# A nanobody against the rat polymeric immunoglobulin receptor

An exposed isoleucine sits in the middle of this binding site, on a strand of an Ig-like V-type domain of the rat polymeric immunoglobulin receptor. The binder is a nanobody of 116 residues. All structures and outcomes here come from prediction rather than measurement, and real binding may differ.

Target sequence: NDTHVYTKDIGRTVTIECRFKEGNAHSKKSLCKKRGEACEVVIDSTEYVDPSYKDRAILFMKGTSRDIFYVNISHLIPSDAGLYVCQAGEGPSADKNNADLQV

Starting nanobody: QLQLVESGGGLVQAGGSLRLSCTASGSTNDMGWFRQGPGKEREFVAVIYGSGGSTYYVDSVKGRFTISRDNAKNTLYLQMNSLKSEDTAVYYCAASDPGRNLLGYWGKGTRVTVSS

This is the structural model for those sequences.
């Protein structure tokens, strides 16, 4: 339930840590950015990436870990700042983590 | 199933150079290098994006390491110059399927030891 705060300078890189339960190890992973009540997908583990994050965002697993994935966003710009939700799985069984990115 | 095989690791003195290679068994999208030092968690080193060949590096290796790829050979490279003892690690190649954003395929790693 807690929001993890990330503070990074313009042009640098943030790596957002996302925890999930083993039951979601093979589930779709995603990061979205909150805009009001909506959460707009930035990148998912399949094919989608928001055009403004293309070629500067990537997802990867923490080594051999089955409970953490990361979203790395490079070349940060001021408009990247905001509240993000990273998610493993879909529906009621999804694991969600909140991240507050300050640029 | 995509397979990744690293090579080029070894023992080198500080200030020296090594070139790592990673051959993929098929087409990939993004590719990257990660490393795990003694007693540490695996960390990002560099990525080369499939759509435009853009690259990004962790700050500690900028100016010393160069990531590149040869798509005709399905091969990823990491040229490592001005090596330091803190670069000692097992280096892992990672890749995603065409059209996918997850670096979900991993090699078994190649060991780099930098002696002083």
């Amino acid at each position: 339930n807690d929001t993890h705060v990330y503070t990074k300078d313009i042009g640098r890189t943030v790596t957002i840590e996302c925890r999930f339960k083993e039951g979601n190890a093979h589930s779709k992973k995603s990061l979205c950015k909150k805009r009001g009540e909506a959460c707009e997908v930035v990148i998912d583990s399949t094919e989608y990436v928001d055009p403004s994050y293309k070629d500067r965002a990537i997802l990867f697993m923490k080594g051999t870990s089955r409970d953490i994935f990361y979203v790395n966003i490079s070349h940060l710009i001021p408009s990247d700042a905001g509240l993000y939700v990273c998610q493993a799985g879909e529906g009621p069984s999804a694991d969600k983590n909140n991240a507050d990115l300050q640029v | 199933q995509l397979q990744l095989v690293e090579s080029g690791g070894g023992l080198v003195q500080a200030g020296g150079s090594l070139r790592l290679s990673c051959t993929a068994s098929g087409s990939t999208n993004d590719m990257g290098w990660f490393r795990q030092g003694p007693g540490k968690e695996r960390e990002f080193v560099a990525v080369i994006y499939g759509s435009g060949g853009s690259t990004y590096y962790v700050d500690s290796v900028k100016g010393r390491f160069t990531i590149s790829r040869d798509n005709a050979k399905n091969t990823l490279y990491l040229q490592m110059n001005s090596l330091k003892s803190e670069d000692t690690a097992v280096y892992y190649c990672a890749a995603s399927d065409p059209g996918r954003n997850l670096l979900g395929y991993w090699g078994k790693g190649t060991r780099v030891t930098v002696s002083s």

Numbering is sequential along each chain and follows no antibody scheme. The isoleucine is target I58, and binder D30, Y49 and L103 gather around it. Each round makes substitutions in the baseline, the best design so far.

## The CDR3 loop and the surroundings of target I58

Round 1 makes R100->V/G104->K in the binder's CDR3. R100 rests against target T46, while G104 has no lasting contact. The pair is predicted to bind better and becomes the baseline. The nanobody shifts: V100 meets target E47, K104 grazes it, and binder F44 and V47 reach target N72 and I58, respectively. Binder N101 gives up contacts with target I43, D44 and T46. The new seating may explain the gain, but neither substitution can be credited alone.

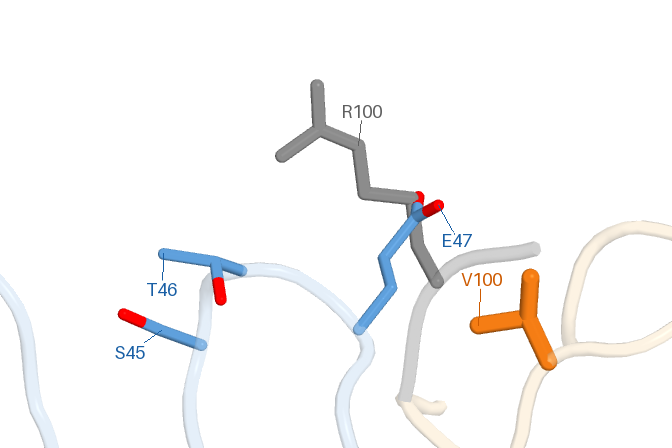
R100->V, with the old side chain gray, the new one orange, and target S45, T46 and E47 blue. In every panel, a dashed line is a polar contact in that particular model; a bond that most other predictions lack is treated as absent in the text.

Round 2 tries L103->F. The leucine lies against target I58 and F60, and its backbone hydrogen-bonds to that of L59. The prediction is about level, so leucine stays. Phenylalanine keeps those contacts while binder V47 loses I58, suggesting that a larger hydrophobic group fits but adds little.

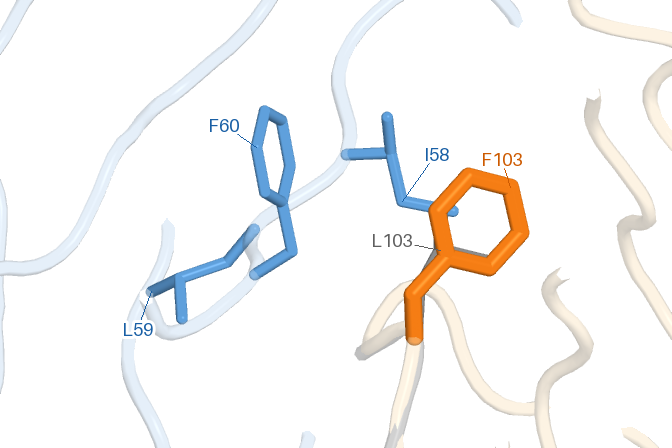
L103->F beside target I58, L59 and F60.

In round 3, D30->S changes a CDR1 residue that touches target I58. The variant comes out far behind in the prediction and cannot be placed reliably on the target. The contact with I58 does not by itself explain so large a loss.

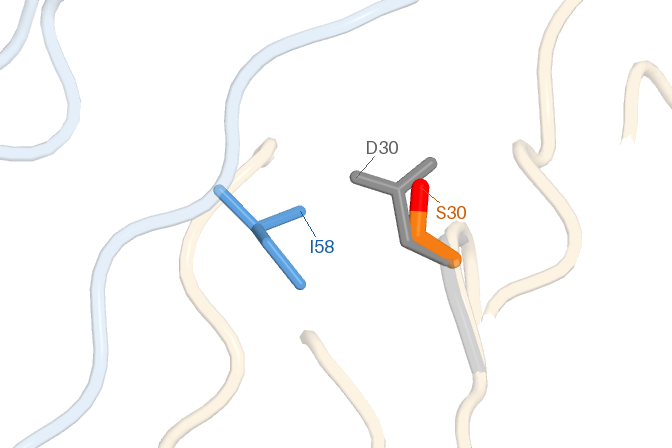
D30->S laid onto the earlier design's pose, with target I58.

Round 4 combines D30->T/L102->R, at positions touching target I58 and L59, respectively. It performs about the same in silico, and the baseline stands. T30 only brushes I58, while R102 lies against target S45 and L59 and hydrogen-bonds to the S45 backbone. Aspartate is thus replaceable in this pairing, although the two effects could be cancelling.

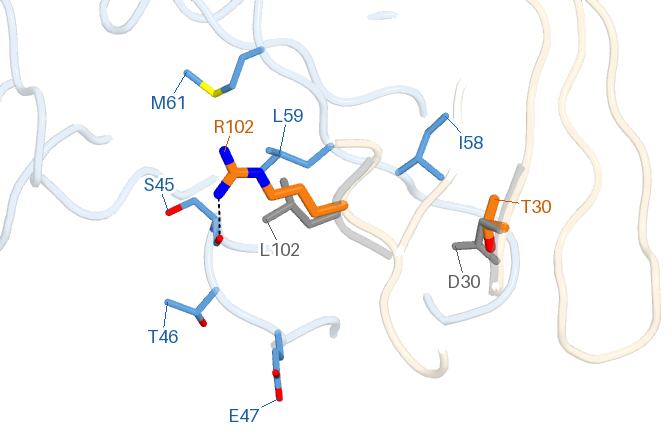
D30->T/L102->R with target S45, I58, L59 and their neighbours.

Round 5 introduces Y49->W/V100->G. Binder Y49 covers target D55 through I58 and hydrogen-bonds to the backbone of R56 and A57; V100 touches target E47. Predicted binding is far worse, with no dependable pose. Tryptophan may fit poorly, or glycine may loosen CDR3, and this round cannot separate the two.

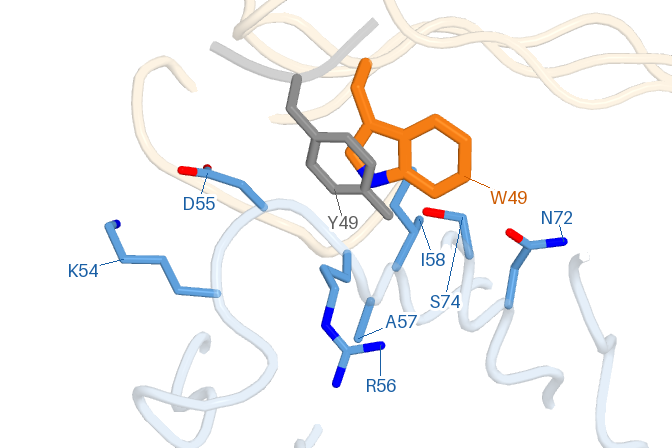
Y49->W near target K54 through I58, N72 and S74.

Round 6, L103->E, replaces the leucine lying against target I58 and F60. It underperforms badly in silico, and no convincing complex forms. Since phenylalanine is tolerated here, the likely cost is burying a charge against hydrophobic side chains.

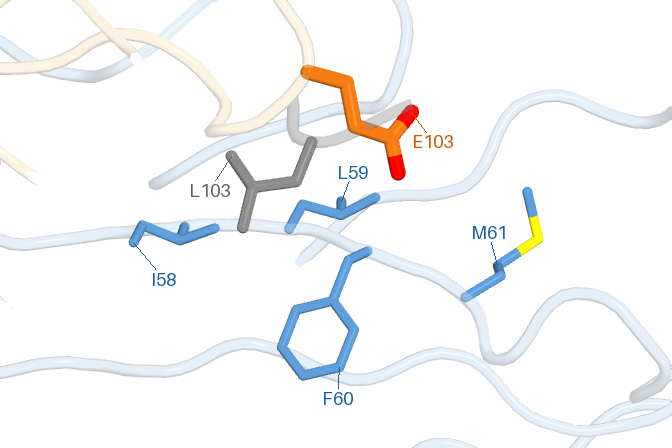
L103->E with target I58, L59, F60 and M61.

## Around the target loop at K54 and D55

Round 7 tests S51->K in CDR2, where the serine hydrogen-bonds to target D55. The design is predicted to bind far worse. Despite its opposite charge, lysine makes no steady contact with D55 or any other target residue. Binder D30 ends up near the similarly charged D55, and N101 loses its bonds to the target backbone at K54 and A57. These indirect changes may account for much of the damage.

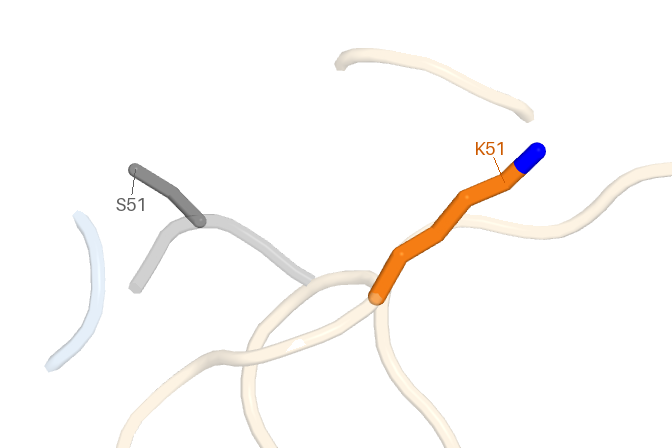
S51->K with the old binder laid onto the new pose and no target residue near enough to draw.

Round 8 makes N101->F. In the baseline, this asparagine hydrogen-bonds to the backbone of target K54 and A57, while its own backbone pairs with L59. The variant falls far behind in the prediction, and its placement is uncertain. A phenyl ring cannot supply an amide's hydrogen bonds, which probably matters here.

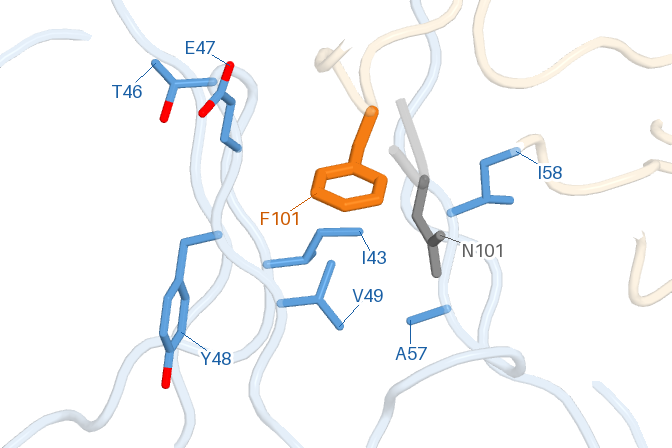
N101->F among target I43, V49, A57, I58 and nearby residues.

In round 9, N101->W replaces the same backbone-binding amide with an indole. Predicted binding is again much worse, without a trustworthy pose. Tryptophan can donate a hydrogen bond, but its size and geometry presumably keep it from standing in for asparagine.

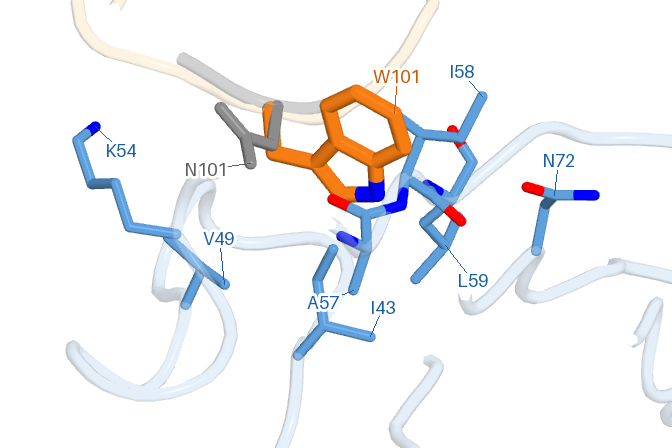
N101->W laid onto the earlier design's pose, near target V49, K54, A57 and L59.

Round 10 tries N101->M, offering a flexible chain where asparagine meets target K54 and A57. It too underperforms heavily in silico and yields no reliable arrangement. Since flexibility does not help, the likeliest common cause is loss of the small polar amide. N101 stays.

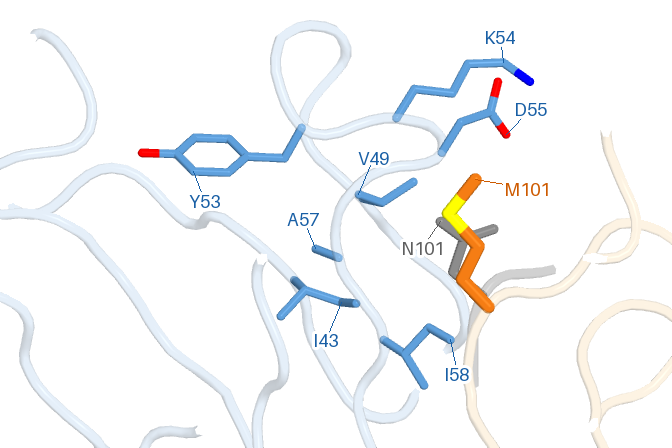
N101->M with target I43, V49, K54, A57 and their neighbours.

## Where CDR2 and CDR3 meet the target

Round 11, Y49->F, removes the hydroxyl from the tyrosine that covers target D55 through I58 and bonds to the R56 and A57 backbone. The variant is predicted to bind worse. The ring keeps its packing, but the hydrogen bonds disappear and binder D30 leaves I58. The hydroxyl appears to contribute something the ring alone cannot.

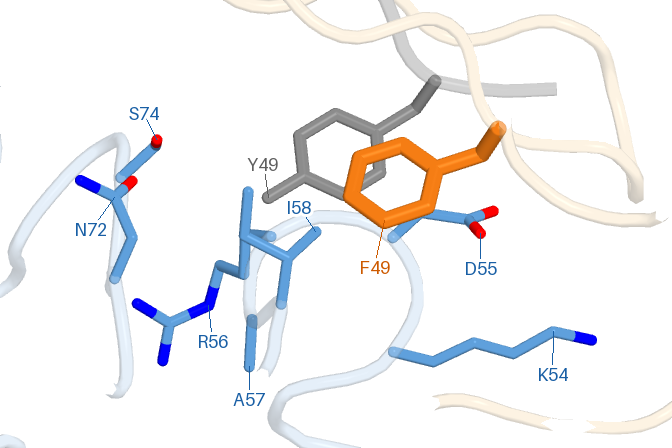
Y49->F beside target D55, R56, A57 and I58.

Round 12 makes Y56->D, where the binder's tyrosine leans on target S74 and H75. It comes out ahead in the prediction and is carried forward. D56 hydrogen-bonds to target T13 and S74, binder Y49 gains a bond to S74, and the backbone of binder T55 bonds to H75. A short carboxylate seems well suited to these target hydroxyls. The bonds from binder Y49 to target A57 and from binder S51 to target D55 are lost, so neither is indispensable.

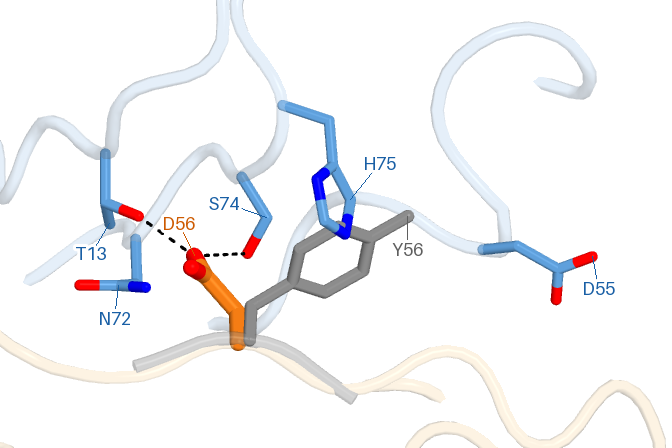
Y56->D with target T13, D55, N72, S74 and H75.

In round 13, L102->V shortens a CDR3 side chain resting on target L59. The variant outperforms the baseline in silico and replaces it. Valine touches both S45 and L59. Target E47 loses a salt bridge with binder K104, but also an unfavorable approach to binder D97. The compact, branched side chain may let the loop settle more comfortably.

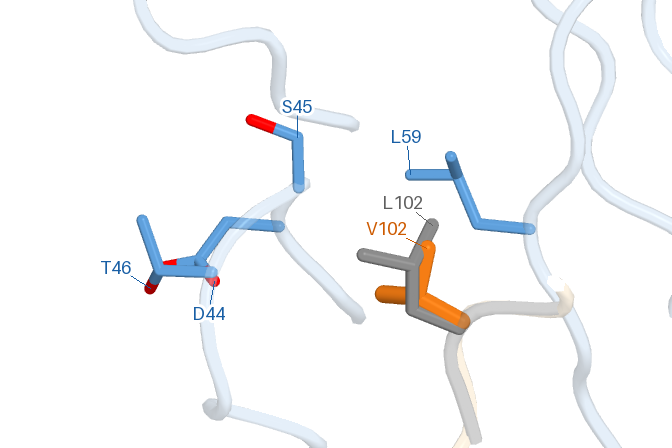
L102->V near target D44, S45, T46 and L59.

## The surface around target S74

Round 14 tests Y49->H. The tyrosine now spans target D55 through I58 and S74, hydrogen-bonding to S74 and the R56 backbone. Histidine is predicted to bind far worse. It still touches R56, I58 and S74, but bonds to target N72 instead. Binder S54 loses its bond to the target D55 backbone, and binder D56 its bond to S74. The shorter ring probably cannot support the same network.

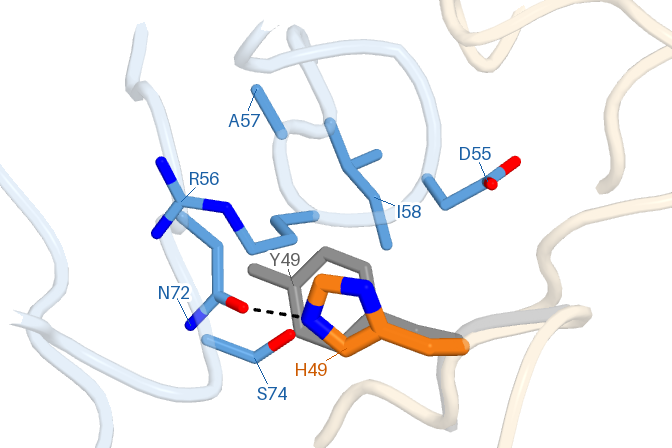
Y49->H with the old binder laid onto the new pose, near target R56, I58, N72 and S74.

Round 15, Y49->R/V102->L, replaces that tyrosine and restores leucine where valine touches target S45 and L59. The pair lands far behind in the prediction. Arginine bonds to target S74 and the D55 and R56 backbone, yet covers less of the patch, and L102 loses S45. Binder S54 and T55 also lose their bonds. Hydrogen bonding may not make up for the missing ring, though undoing round 13 could share the blame.

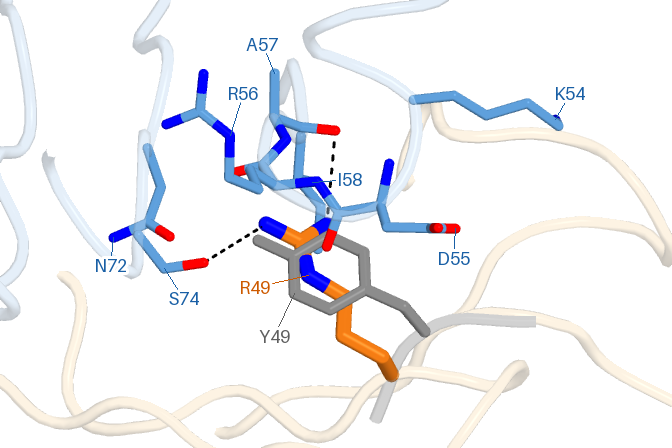
Y49->R beside target D55, R56, I58 and S74.

Round 16 makes T55->Q/D56->F. The backbone of binder T55 bonds to target H75, and D56 bonds to target T13 and S74. In silico, the result underperforms by a wide margin. Q55 has no stable contact, while F56 lies on S74 and H75 much as the original tyrosine does. Losing the polar network from round 12 is a plausible cause, with the share of each substitution unknown.

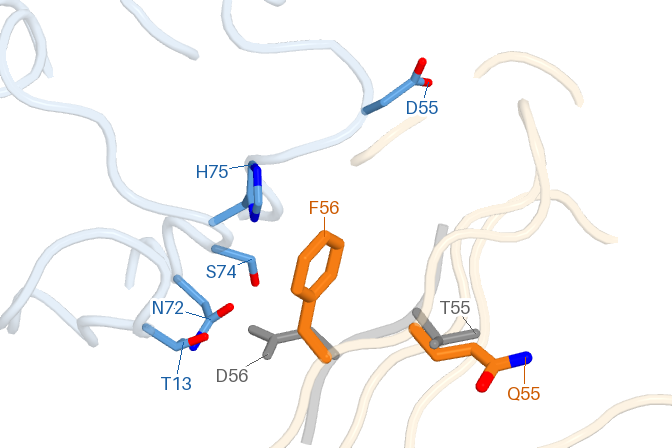
T55->Q/D56->F with target T13, S74, H75 and nearby residues.

Round 17, Y49->A, leaves a methyl group in place of the side chain spanning target D55 through I58 and S74. Predicted binding is far worse. Alanine scarcely reaches I58, the nanobody moves, and binder S54, T55 and D56 lose their bonds to target D55, H75 and T13, respectively. The tyrosine apparently helps hold this whole segment in position.

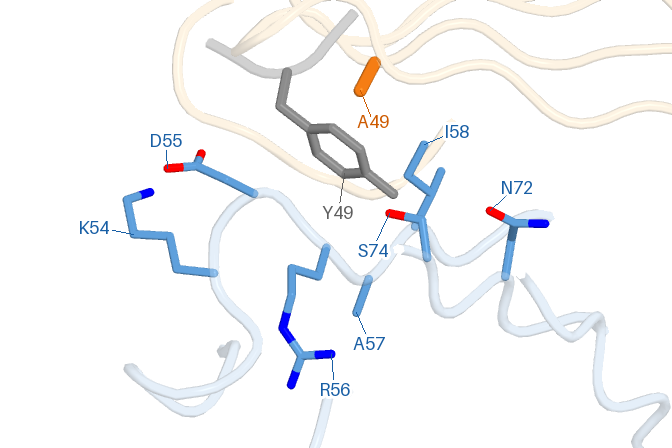
Y49->A facing target K54 through I58, N72 and S74.

Round 18 tries Y49->S, putting a much shorter hydroxyl-bearing residue where tyrosine bonds to target R56 and S74. It comes out far behind in the prediction. Serine makes no persistent contact, and the pose shifts with the same neighbouring bonds lost. A hydroxyl seems useful here only if it is held far enough out.

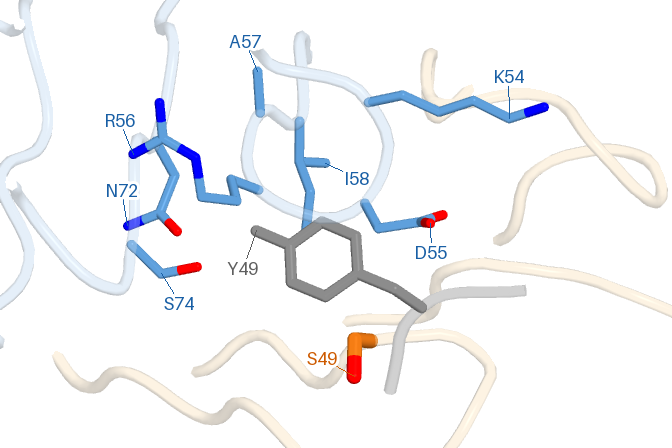
Y49->S with target R56, I58, S74 and their neighbours.

In round 19, Y49->E brings a carboxylate to the tyrosine's patch on target D55 through I58 and S74. This design is also predicted to bind much worse. Glutamate touches I58 and bonds to S74, but the pose moves and the same neighbouring bonds break. Reaching S74 appears insufficient without the ring's broad packing and the bond to the R56 backbone.

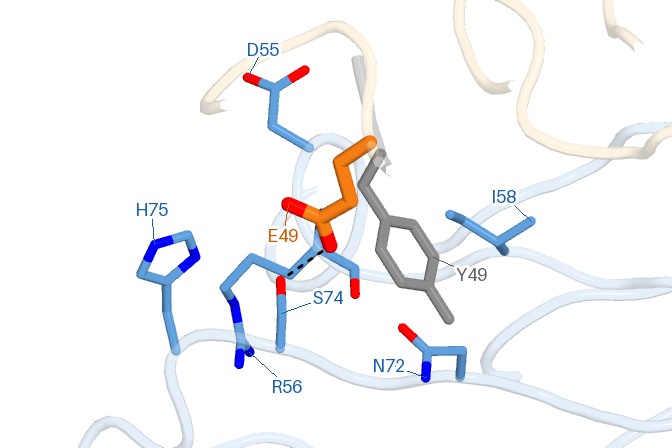
Y49->E with the old binder laid onto the new pose, near target D55, R56, I58 and S74.

## The interface as a whole

The best design is the baseline from round 13, carrying Y56->D/R100->V/L102->V/G104->K. It is predicted to bind far better than the starting nanobody, and its interface is modelled with confidence.

Final nanobody: QLQLVESGGGLVQAGGSLRLSCTASGSTNDMGWFRQGPGKEREFVAVIYGSGGSTDYVDSVKGRFTISRDNAKNTLYLQMNSLKSEDTAVYYCAASDPGVNVLKYWGKGTRVTVSS

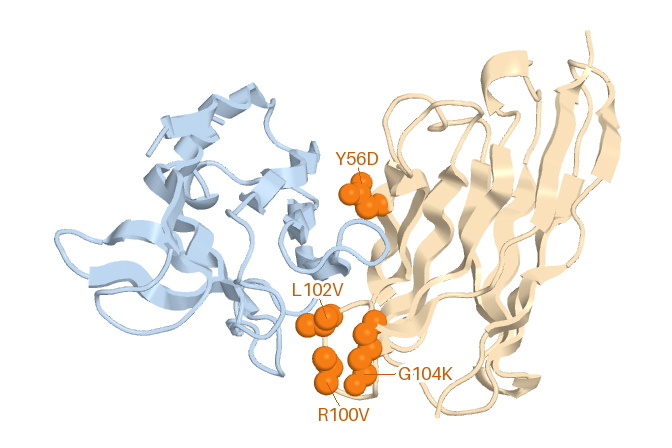
The final complex, with the target pale blue, the binder pale orange, and side chains that differ from the start as orange spheres.

The predictions favor a binder that covers target I58 and F60 with hydrophobic groups and hydrogen-bonds to the backbone nearby. Binder F34 covers F60, and position 103 suits leucine or phenylalanine beside I58. Position 49 calls for tyrosine, whose ring and hydroxyl together are unmatched by any replacement tried. Position 101 calls for asparagine, which bonds to the target backbone at K54 and A57.

Toward the edges, the predictions favor aspartate at binder position 56, facing target T13 and S74, and valine at 102, against target S45 and L59. Binder V100 and K104 are supported only as a pair, and D30 and S51 are safest retained. The changes they disfavor are a negative charge at 103, a large hydrophobic side chain at 101, lysine at 51, serine at 30, and giving up either the ring or the hydroxyl at 49.